Designing a minibinder against an NADH:flavin oxidoreductase

The target is a protein from Opisthokonta containing an NADH:flavin oxidoreductase/NADH oxidase N-terminal domain. Its site is formed almost entirely by loops, which the 75-residue binder meets mainly with two helices and a strand.

Target sequence: MSTPALFKPIQVGQHTLKHRIVMAPLTRFRADPTTGAPLPDMVSQYYEQRATAGGLIITEATAISPGAGAPIGTPGIYNAEQIKAWQQVTTAVHKKGGLIFMQVWHLGRAGSNPVSSSDIAIASPSPLGGGAFDRPQALSVDGILAITQEFVQAAKNAIEAGFDGVEIHAGNGYLLDQFIQASCNKRTDEYGGSTENRCRMVMQVVAAVAQAIGDNKTAIRFSPWSDFHDMHQGEPTVDTWSYLTRQLNTHHPHLAYLHFMEARINLMEDDRLDEEADDSTCSLDPFRALWSGPFISAGNYRPQSAYNRAEKSPNNLVAMGRVFISNPDLVDRVRNHWTLSPYCRATFYSPGPDGYLDYPYYTPTPQLD

Starting binder: MKKFNGEEPIEFNYGGYHVTLDEKGTLKIDSDNKEVENPTVKFSREQIKQIFSSFPDEHSDETVVSFLVFILMSL

Backbone model:
């Protein structure tokens, strides 16, 4: 029998991956609250357990600066203590033959230091958006350029820490997504209005980061179908993210990958369905068609849907999230069609090793059916 | 302006969900309309105090809790 596409090699940046299962970014609140450094023994063990030879891990979202507005208890990549702590993590992953990219973010109006494209606060959308948030400060052009340089410096620091590359977080209603989405971006200058103008900051960040660390170490994540943080778009979604994808394919064809999230993940429901997330006209196929490099699909993927995606789309990889929390050996379980262990939400964000380091590896039963 | 100090729980309703953050740092999100296990996530008391102290005093407790709930949507 021929090898399934999910387990065939693919070139990502400077590396040949041996399989196409990617660990998605997963916020876990295991950083030192004073320093913002990941707790290096615990966090390195966590990623080491999940590393595979020729497999790709993308870290939890990591703050580019103190001003990014990330919650205390999540990590940063803007000081020497953080860089040193992350070096222990990358060393542990590389020792297993694994690859690791750092996801970097600025929360914009969704964070504790609310800045944004415009002064429009998050209103009260589904699923769990609160009441009125504080009105953000609209960034000046100088502010946009300063944050662009914070992304650049964070990327350089990640490479110094031994990361194989960085993933720029331009989804989920965070700062860069706040520029892309017409519902949020009401600027009248060169950063607002037209699709080209709304995408200008994202394209500048990609260009500056790629210039600093190399195209082949630079990646980006989008969530075109998400309404997280009141990101409901006033113009056709397909037009905006098709424009971005075309621009990236034309000007940065050697980016390590593009990463797209499927339509909505329901926070309140368990991931029980083994099917693709698209149950409507909210497909990623328009964007897949426009990008010739590696394409990571994420959002409610499980073993069978991951196999199916890789067979349909020869340049695709599949990122899995919550099942990686409870299955440190997920890749082997998928390869061998072994059962998955359920996750426990109660320990997603609590401190310490419970529900973090102590999920069991697969053990075959003594009695077969 | 409210500021959670860990002595009394925060409780509010939003979008068909009932949200509670108790004095021990247990965040619960309940819905009558879902046939799923009610999600419960835990923070330590120290984590919660530090998170709340990092927000400007003019933020409501509900805003800070909504911020934490939004982190769940990143998975």
């Amino acid at each position: 029998m021929s090898t399934p596409a999910l387990f065939k090699p693919i070139q990502v940046g400077q590396h040949t991956l041996k399989h196409r299962i990617v660990m998605a970014p997963l916020t876990r609140f295991r950083a030192d609250p004073t320093t913002g450094a990941p707790l290096p023994d615990m966090v390195s063990q966590y990623y080491e357990q999940r590393a595979t030879a020729g497999g790709l891990i993308i870290t939890e979202a990591t703050a580019i600066s103190p001003g990014a507005g990330a919650p205390i208890g999540t990590p940063g990549i803007y000081n020497a203590e953080q860089i040193k702590a992350w070096q222990q993590v990358t060393t542990a992953v590389h020792k297993k033959g694994g690859l690791i990219f750092m996801q970097v973010w600025h929360l914009g109006r969704a964070g504790s230091n609310p800045v944004s494209s415009s002064d429009i606060a998050i209103a009260s959308p589904s699923p769990l958006g609160g009441g009125a948030f504080d009105r953000p400060q609209a960034l000046s052009v100088d502010g946009i350029l300063a944050i662009t340089q914070e992304f650049v410096q964070a990327a350089k620091n990640a490479i110094e820490a031994g990361f194989d590359g960085v993933e720029i977080h331009a989804g989920n209603g965070y700062l860069l997504d706040q520029f892309i989405q017409a519902s949020c971006n009401k600027r009248t200058d060169e950063y607002g209005g037209s699709t080209e103008n709304r995408c200008r900051m994202v394209m500048q960040v990609v260009a500056a980061v790629a210039q600093a660390i190399g195209d082949n170490k630079t990646a980006i994540r989008f969530s075109p179908w998400s309404d997280f943080h009141d990101m409901h778009q006033g113009e056709p979604t397909v037009d905006t993210w098709s424009y971005l994808t075309r621009q990236l394919n034309t000007h940065h064809p050697h980016l390590a990958y593009l990463h797209f999230m499927e339509a909505r993940i329901n926070l309140m429901e368990d991931d029980r369905l083994d099917e693709e997330a698209d149950d409507s006209t909210c497909s990623l196929d328009p964007f897949r068609a426009l990008w010739s490099g590696p394409f990571i699909s994420a959002g409610n993927y499980r073993p069978q849907s991951a196999y199916n995606r890789a067979e349909k789309s020869p340049n695709n990889l599949v990122a899995m999230g919550r099942v990686f929390i409870s299955n440190p050996d997920l890749v082997d379980r998928v390869r061998n069609h072994w059962t998955l262990s359920p996750y426990c939400r109660a320990t997603f964000y609590s401190p310490g090793p419970d529900g973090y380091l102590d999920y069991p590896y697969y053990t075959p039963t003594p009695q077969l059916d | 302006m409210k500021k959670f100090n860990g002595e009394e729980p925060i409780e509010f309703n939003y979008g068909g969900y009932h949200v509670t953050l108790d004095e021990k740092g247990t965040l619960k999100i309940d819905s009558d309309n879902k046939e799923v296990e009610n999600p419960t996530v835990k923070f330590s008391r120290e984590q919660i105090k530090q998170i709340f102290s990092s927000f400007p005093d003019e933020h409501s407790d509900e805003t800070v809790v909504s911020f934490l709930v939004f982190i769940l949507m990143s998975l």

Everything said here about structures and binding comes from computed predictions, not measurements. Each variant is built on and compared with the reference, the best design so far. Substituted residues belong to the binder, and their contact partners to the target.

1. Q: Binder Gly15 grazes target Pro127, while Tyr17 and Ile29 rest against Met268. Could G15A+Y17H+I29G cost the binder some grip? A: Yes, the predicted grip loosens, and no reliable pose emerges. Shrinking both side chains around Met268 may strip away hydrophobic cover, though the substitutions cannot be judged separately.

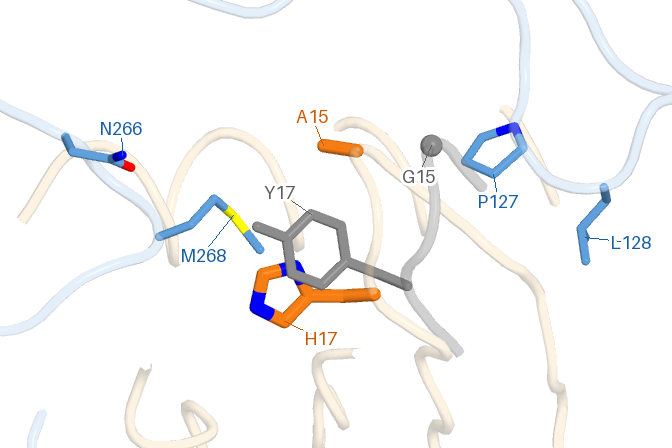
Y17H and G15A near target Pro127, Leu128 and Met268, with old side chains gray, new ones orange and target residues blue. Throughout, dashed lines are the polar contacts of just the one model drawn; the text counts only contacts that most of the models share.

2. Q: Binder Ser74, late in helix 2, hydrogen-bonds to target Tyr174. Does the S74Q variant bind more tightly than the reference? A: Yes, it is predicted to, and it becomes the reference. Gln74 keeps that bond, adds one to His169 and lies against Trp105, Asn172 and Tyr174. Its longer side chain apparently reaches polar partners that serine cannot.

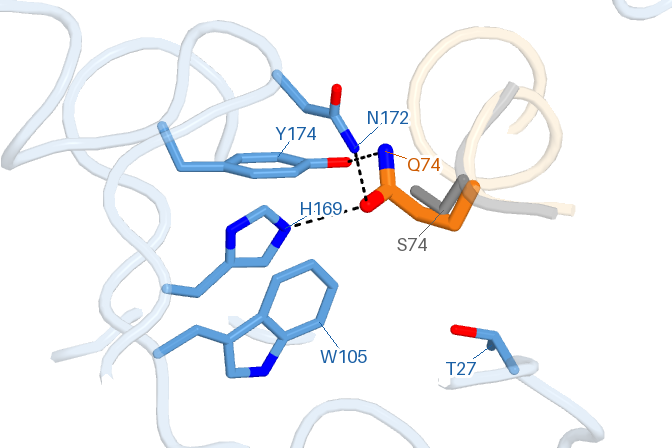
S74Q with target Trp105, His169, Asn172 and Tyr174.

3. Q: Binder Val41, on strand 4, contacts target Arg345 and Tyr349. Does V41L compromise recognition? A: Yes, predicted recognition suffers badly, with no convincing placement of the binder. Leucine is longer and less suited to strands than β-branched valine, so it may disturb the neighbouring backbone bonds to the target.

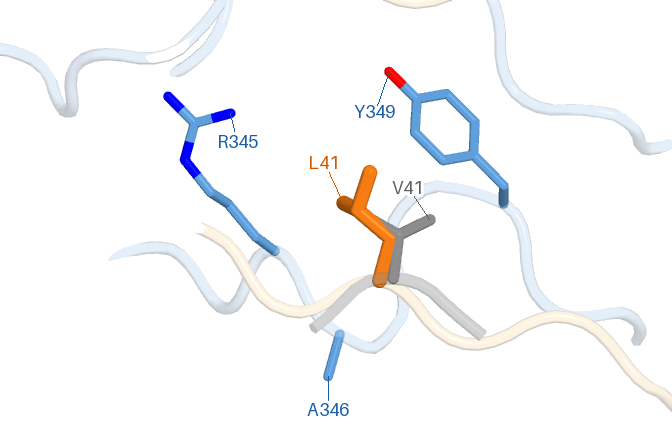
V41L with target Arg345, Ala346 and Tyr349.

4. Q: Binder Tyr14 brushes target Phe133, Gln47 hydrogen-bonds to the Tyr349 backbone, and Phe67 lies against Ala110 and Gly111. Is Y14F+Q47N+F67W worse at binding than the reference? A: Yes, it is predicted to be far worse, and its pose is uncertain. Asparagine may fall short of Tyr349, or tryptophan may crowd the target loop.

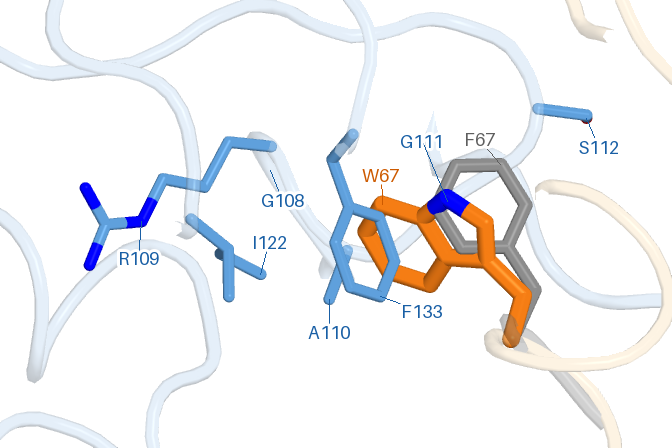
F67W overlaid on the earlier pose, near target Ala110, Gly111 and Phe133.

5. Q: Binder Phe43 touches target Phe29 and Tyr349, Gln50 touches Pro33 and Ile72, and Phe55 touches Ser112. Would you expect F43L+Q50Y+F55T to destabilise the complex? A: Yes, it is likely much less stable, with no dependable pose. Losing both phenylalanine rings could weaken packing, although the bulky tyrosine may also contribute.

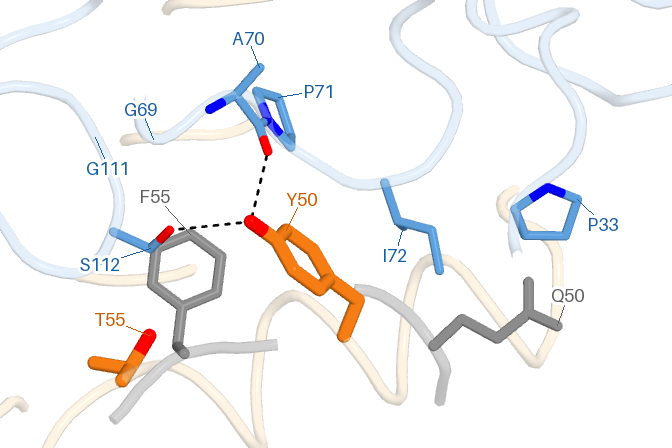
Q50Y and F55T near target Pro33, Ile72 and Ser112.

6. Q: Binder Ser60, in a loop, has no lasting target contact. Does binding get worse or better with S60K? A: Much worse, most likely, and the binder finds no clear position. Contacts do not explain this. Serine might help start helix 2.

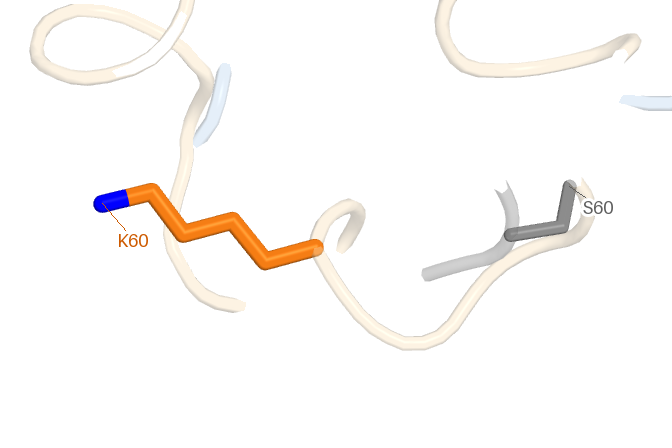
S60K overlaid on the earlier pose, with no target residue close enough to draw.

7. Q: Binder His59 touches target Pro114 and hydrogen-bonds to Asp134, Ser66 meets Phe133, and Leu75 sits against Leu26, Phe348 and Tyr349. Could H59Y+S66A+L75F cost the binder some grip? A: Yes, the modelled grip loosens sharply, leaving no trustworthy pose. Phenylalanine may overfill the space at the binder's end, or tyrosine may suit Asp134 poorly.

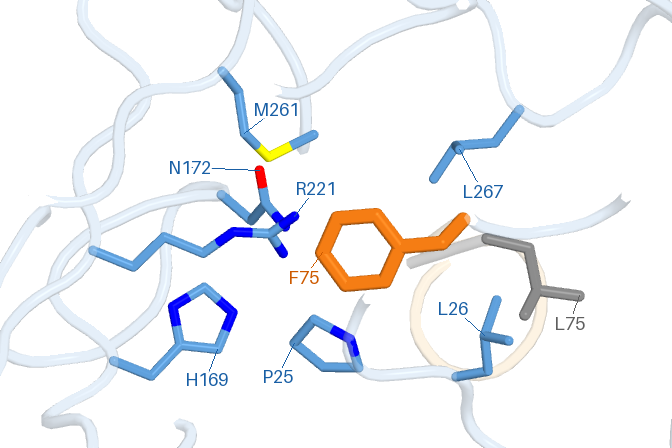
L75F near target Leu26, His169, Asn172 and Leu267.

8. Q: Binder Phe55 touches target Ser112, and Leu72 contacts Leu267 and Tyr349. Does F55E+L72Q bind more tightly than the reference? A: No, predicted binding is far weaker, and the pose is unresolved. Both substitutions put polar groups where nonpolar side chains met the target, and either could be costly to bury.

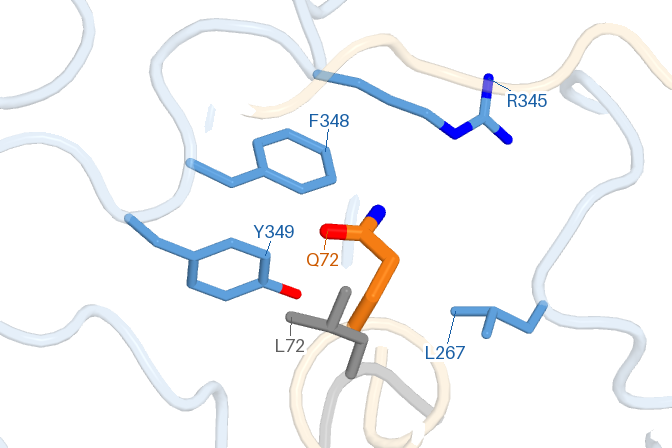
L72Q overlaid on the earlier pose, near target Leu267, Phe348 and Tyr349.

9. Q: Binder Pro39 skims target Met268, Gln50 touches Pro33 and Ile72, and His59 contacts Pro114 and hydrogen-bonds to Asp134. Does P39I+Q50N+H59R compromise recognition? A: No, predicted recognition improves greatly, making this the reference. Ile39 packs against Met268 and Arg345, while Asn50 retains only Ile72. Arg59 forms a salt bridge with Asp134, hydrogen-bonds to the Gly111 backbone and leans on Phe133. The pose shifts: binder Ser54 and Ile71 gain hydrogen bonds, while Ser66 and Phe67 lose some packing. Charge pairing and a better strand residue plausibly help, but neither is isolated.

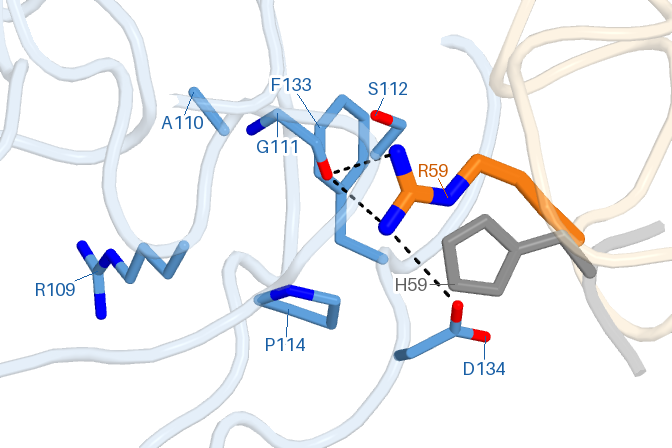
H59R with target Gly111, Pro114, Phe133 and Asp134.

10. Q: Binder Ile29 rests on target Met268, while Val69 has no persistent contact. Is I29Y+V69T worse at binding than the reference? A: Yes, far worse in the prediction, with no credible pose. Tyrosine may be too large beside Met268, or threonine, a poor helix former, may unsettle helix 2.

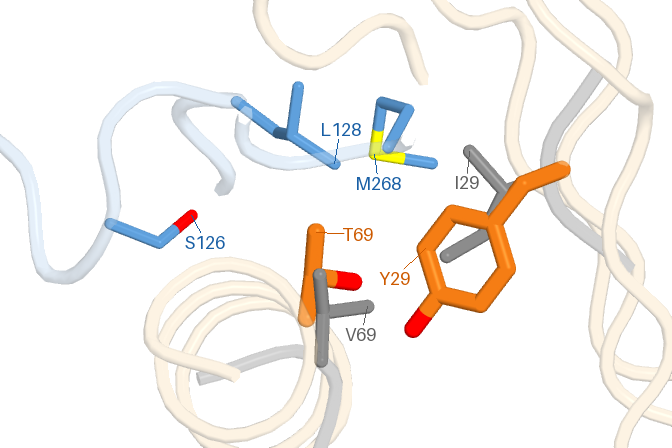
V69T and I29Y overlaid on the earlier pose, near target Ser126, Leu128 and Met268.

11. Q: Binder Glu37 lies near the like-charged target Asp270. Leu72 contacts Phe348 and Tyr349, and Gln74 touches Phe228 and hydrogen-bonds to Asn172 and Tyr174. Would you expect E37Y+L72Q+Q74A to destabilise the complex? A: Yes, severe destabilisation is likely, and the pose is uncertain. Alanine cannot make glutamine's side-chain bonds, and L72Q again puts an amide against aromatic rings. Together these may outweigh any relief of repulsion.

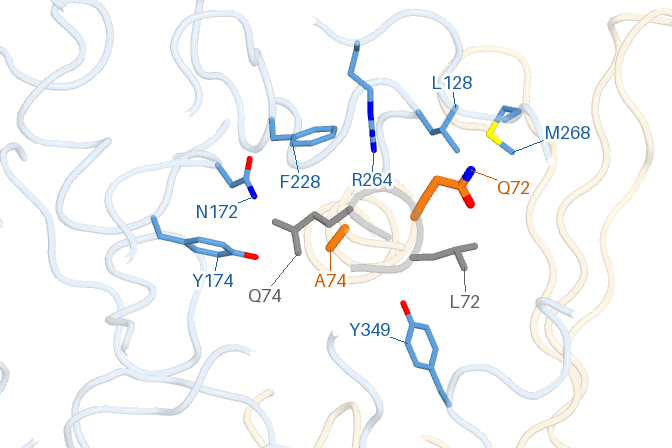
Q74A and L72Q overlaid on the earlier pose, near target Asn172, Tyr174, Phe228 and Tyr349.

12. Q: Binder Tyr17 touches target Met268, and Thr40 pairs backbone to backbone with Ala346. Does binding get worse or better with Y17E+T40D? A: Worse, most likely. Glu17 still reaches Met268, but Asp40 loses the backbone bond and only grazes Arg345 and Ala346. Binder Leu72 and Gln74 also lose some packing, though Ile71 gains target Phe29. Aspartate, a weak strand former, may loosen the pairing.

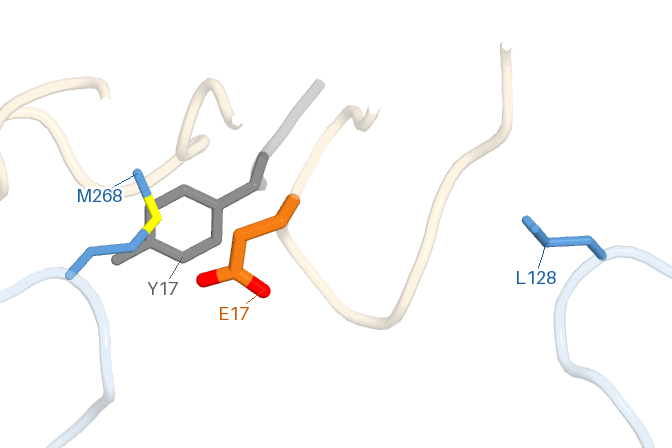
Y17E with target Leu128 and Met268.

13. Q: Binder Val36, in a loop, just brushes target Met268. Could V36K cost the binder some grip? A: No, the predicted grip stays about the same, and the reference stands. Lys36 only skims Asn266 and Glu269, forming no salt bridge, which suggests a peripheral position.

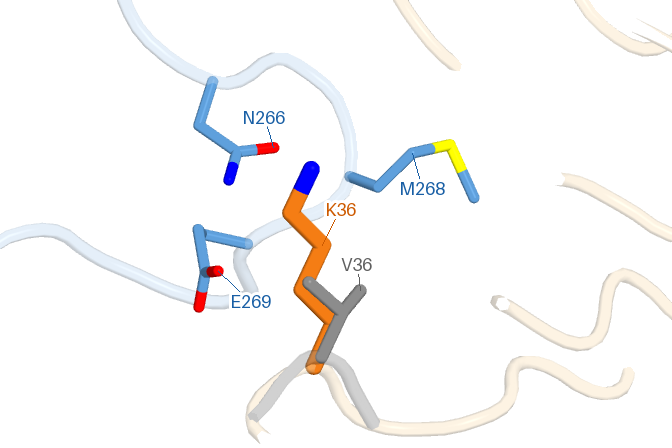
V36K with target Asn266, Met268 and Glu269.

14. Q: Binder Gly15 has no stable contact, and Phe70 sits against target Tyr174, Phe228 and His229. Does G15K+F70H bind more tightly than the reference? A: Yes, tighter binding is predicted, and the variant becomes the reference. Lys15 merely grazes Pro127. His70 keeps Phe228 and His229, trades Tyr174 for Ser126 and hydrogen-bonds to the Pro125 backbone, while binder Met73 loses a bond to Arg264. A ring that both packs and hydrogen-bonds may suit this spot, though lysine's share is unknown.

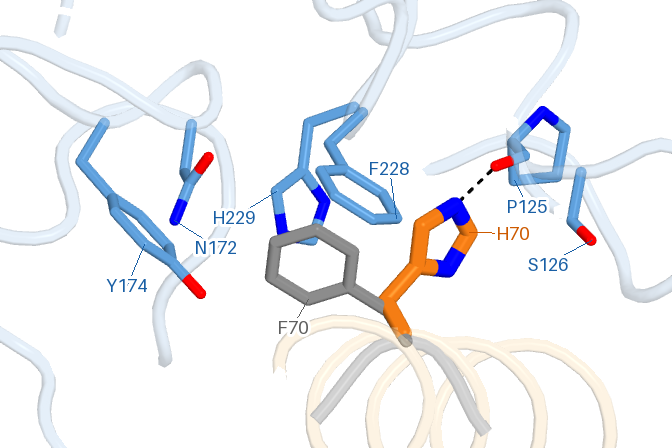
F70H with target Pro125, Ser126, Phe228 and His229.

15. Q: Binder Ser44 touches target Pro351, Arg59 engages Gly111, Phe133 and Asp134, and His70 hydrogen-bonds to Pro125. Does S44Y+R59L+H70F compromise recognition? A: Yes, predicted recognition falls steeply. Tyr44 adds contact with Ser350, Leu59 rests on Phe133 and Asp134, and Phe70 touches Phe228 and His229. The salt bridge and the bonds to Gly111 and Pro125 disappear, and binder Phe43 and Phe55 lose some packing. Nonpolar contact seemingly cannot replace those polar links.

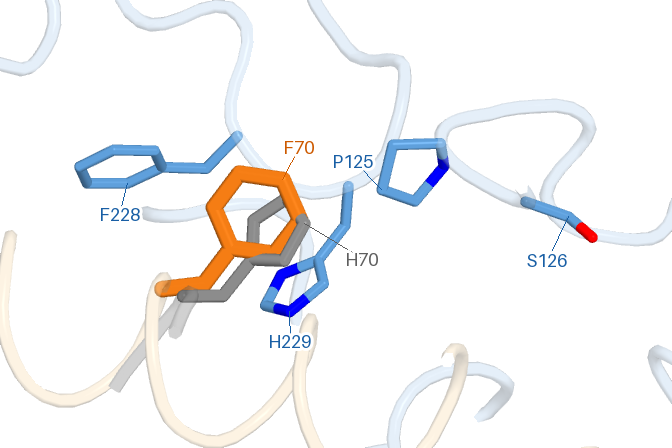
H70F with target Pro125, Ser126, Phe228 and His229.

16. Q: Binder Glu58 brushes target Asp134, while Leu72 contacts Phe348 and Tyr349 and bonds to the latter through its backbone. Is E58S+L72A worse at binding than the reference? A: No, it is predicted to be about equivalent, and the reference stays. Ser58 hydrogen-bonds to Asp134, Ala72 only grazes Arg345 and Tyr349, and binder Phe12 and Tyr14 lose packing. The new bond may offset these losses, or leucine's bulk may be dispensable.

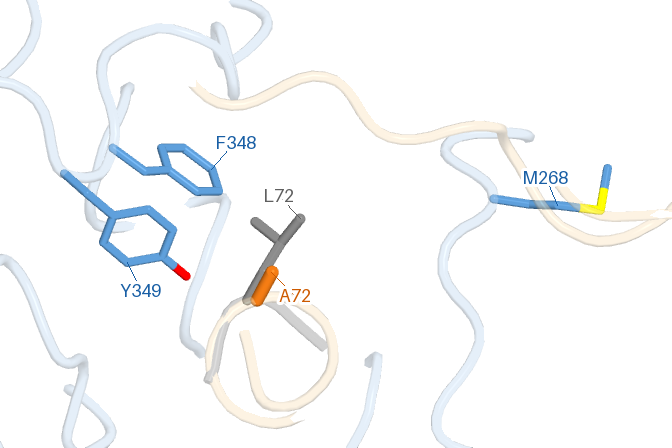
L72A with target Met268, Phe348 and Tyr349.

The best design is variant 14, carrying G15K+P39I+Q50N+H59R+F70H+S74Q. It is predicted to bind far better than the starting binder, with a confidently modelled interface.

Final binder: MKKFNGEEPIEFNYKGYHVTLDEKGTLKIDSDNKEVENITVKFSREQIKNIFSSFPDERSDETVVSFLVHILMQL

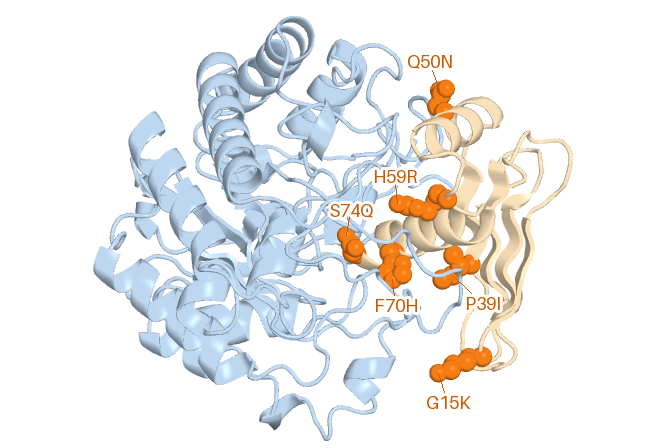
The final complex, with the target pale blue, the binder pale orange and side chains that differ from the start as orange spheres.

The predictions favor well-placed polar groups amid hydrophobic packing. The clearest case is binder Gln74, reaching target Asn172 and Tyr174. Arg59 paired with target Asp134 and His70 bonded to the Pro125 backbone are also favored, although both arrive alongside other substitutions.

Binder strand 4 does best with β-branched Ile39, Thr40 and Val41, and with positions 40 and 42 pairing to the backbone of target Ala346 and Ser350. Binder Tyr17 and Ile29 cover target Leu128 and Met268, while Phe43, Ile71, Leu72 and Leu75 surround target Tyr349. Binder Phe55 and Phe67 add aromatic contact near target Ser112 and Pro71, respectively.

The predictions disfavor leucine at binder position 41 and lysine at 60, each tested alone. On evidence from combined substitutions only, they also discourage replacing Phe55 with polar residues, putting glutamine at 72 or aspartate at 40, and adding larger aromatics at 29, 67 or 75. Position 36 tolerates lysine, and position 72 tolerates alanine, at least alongside E58S.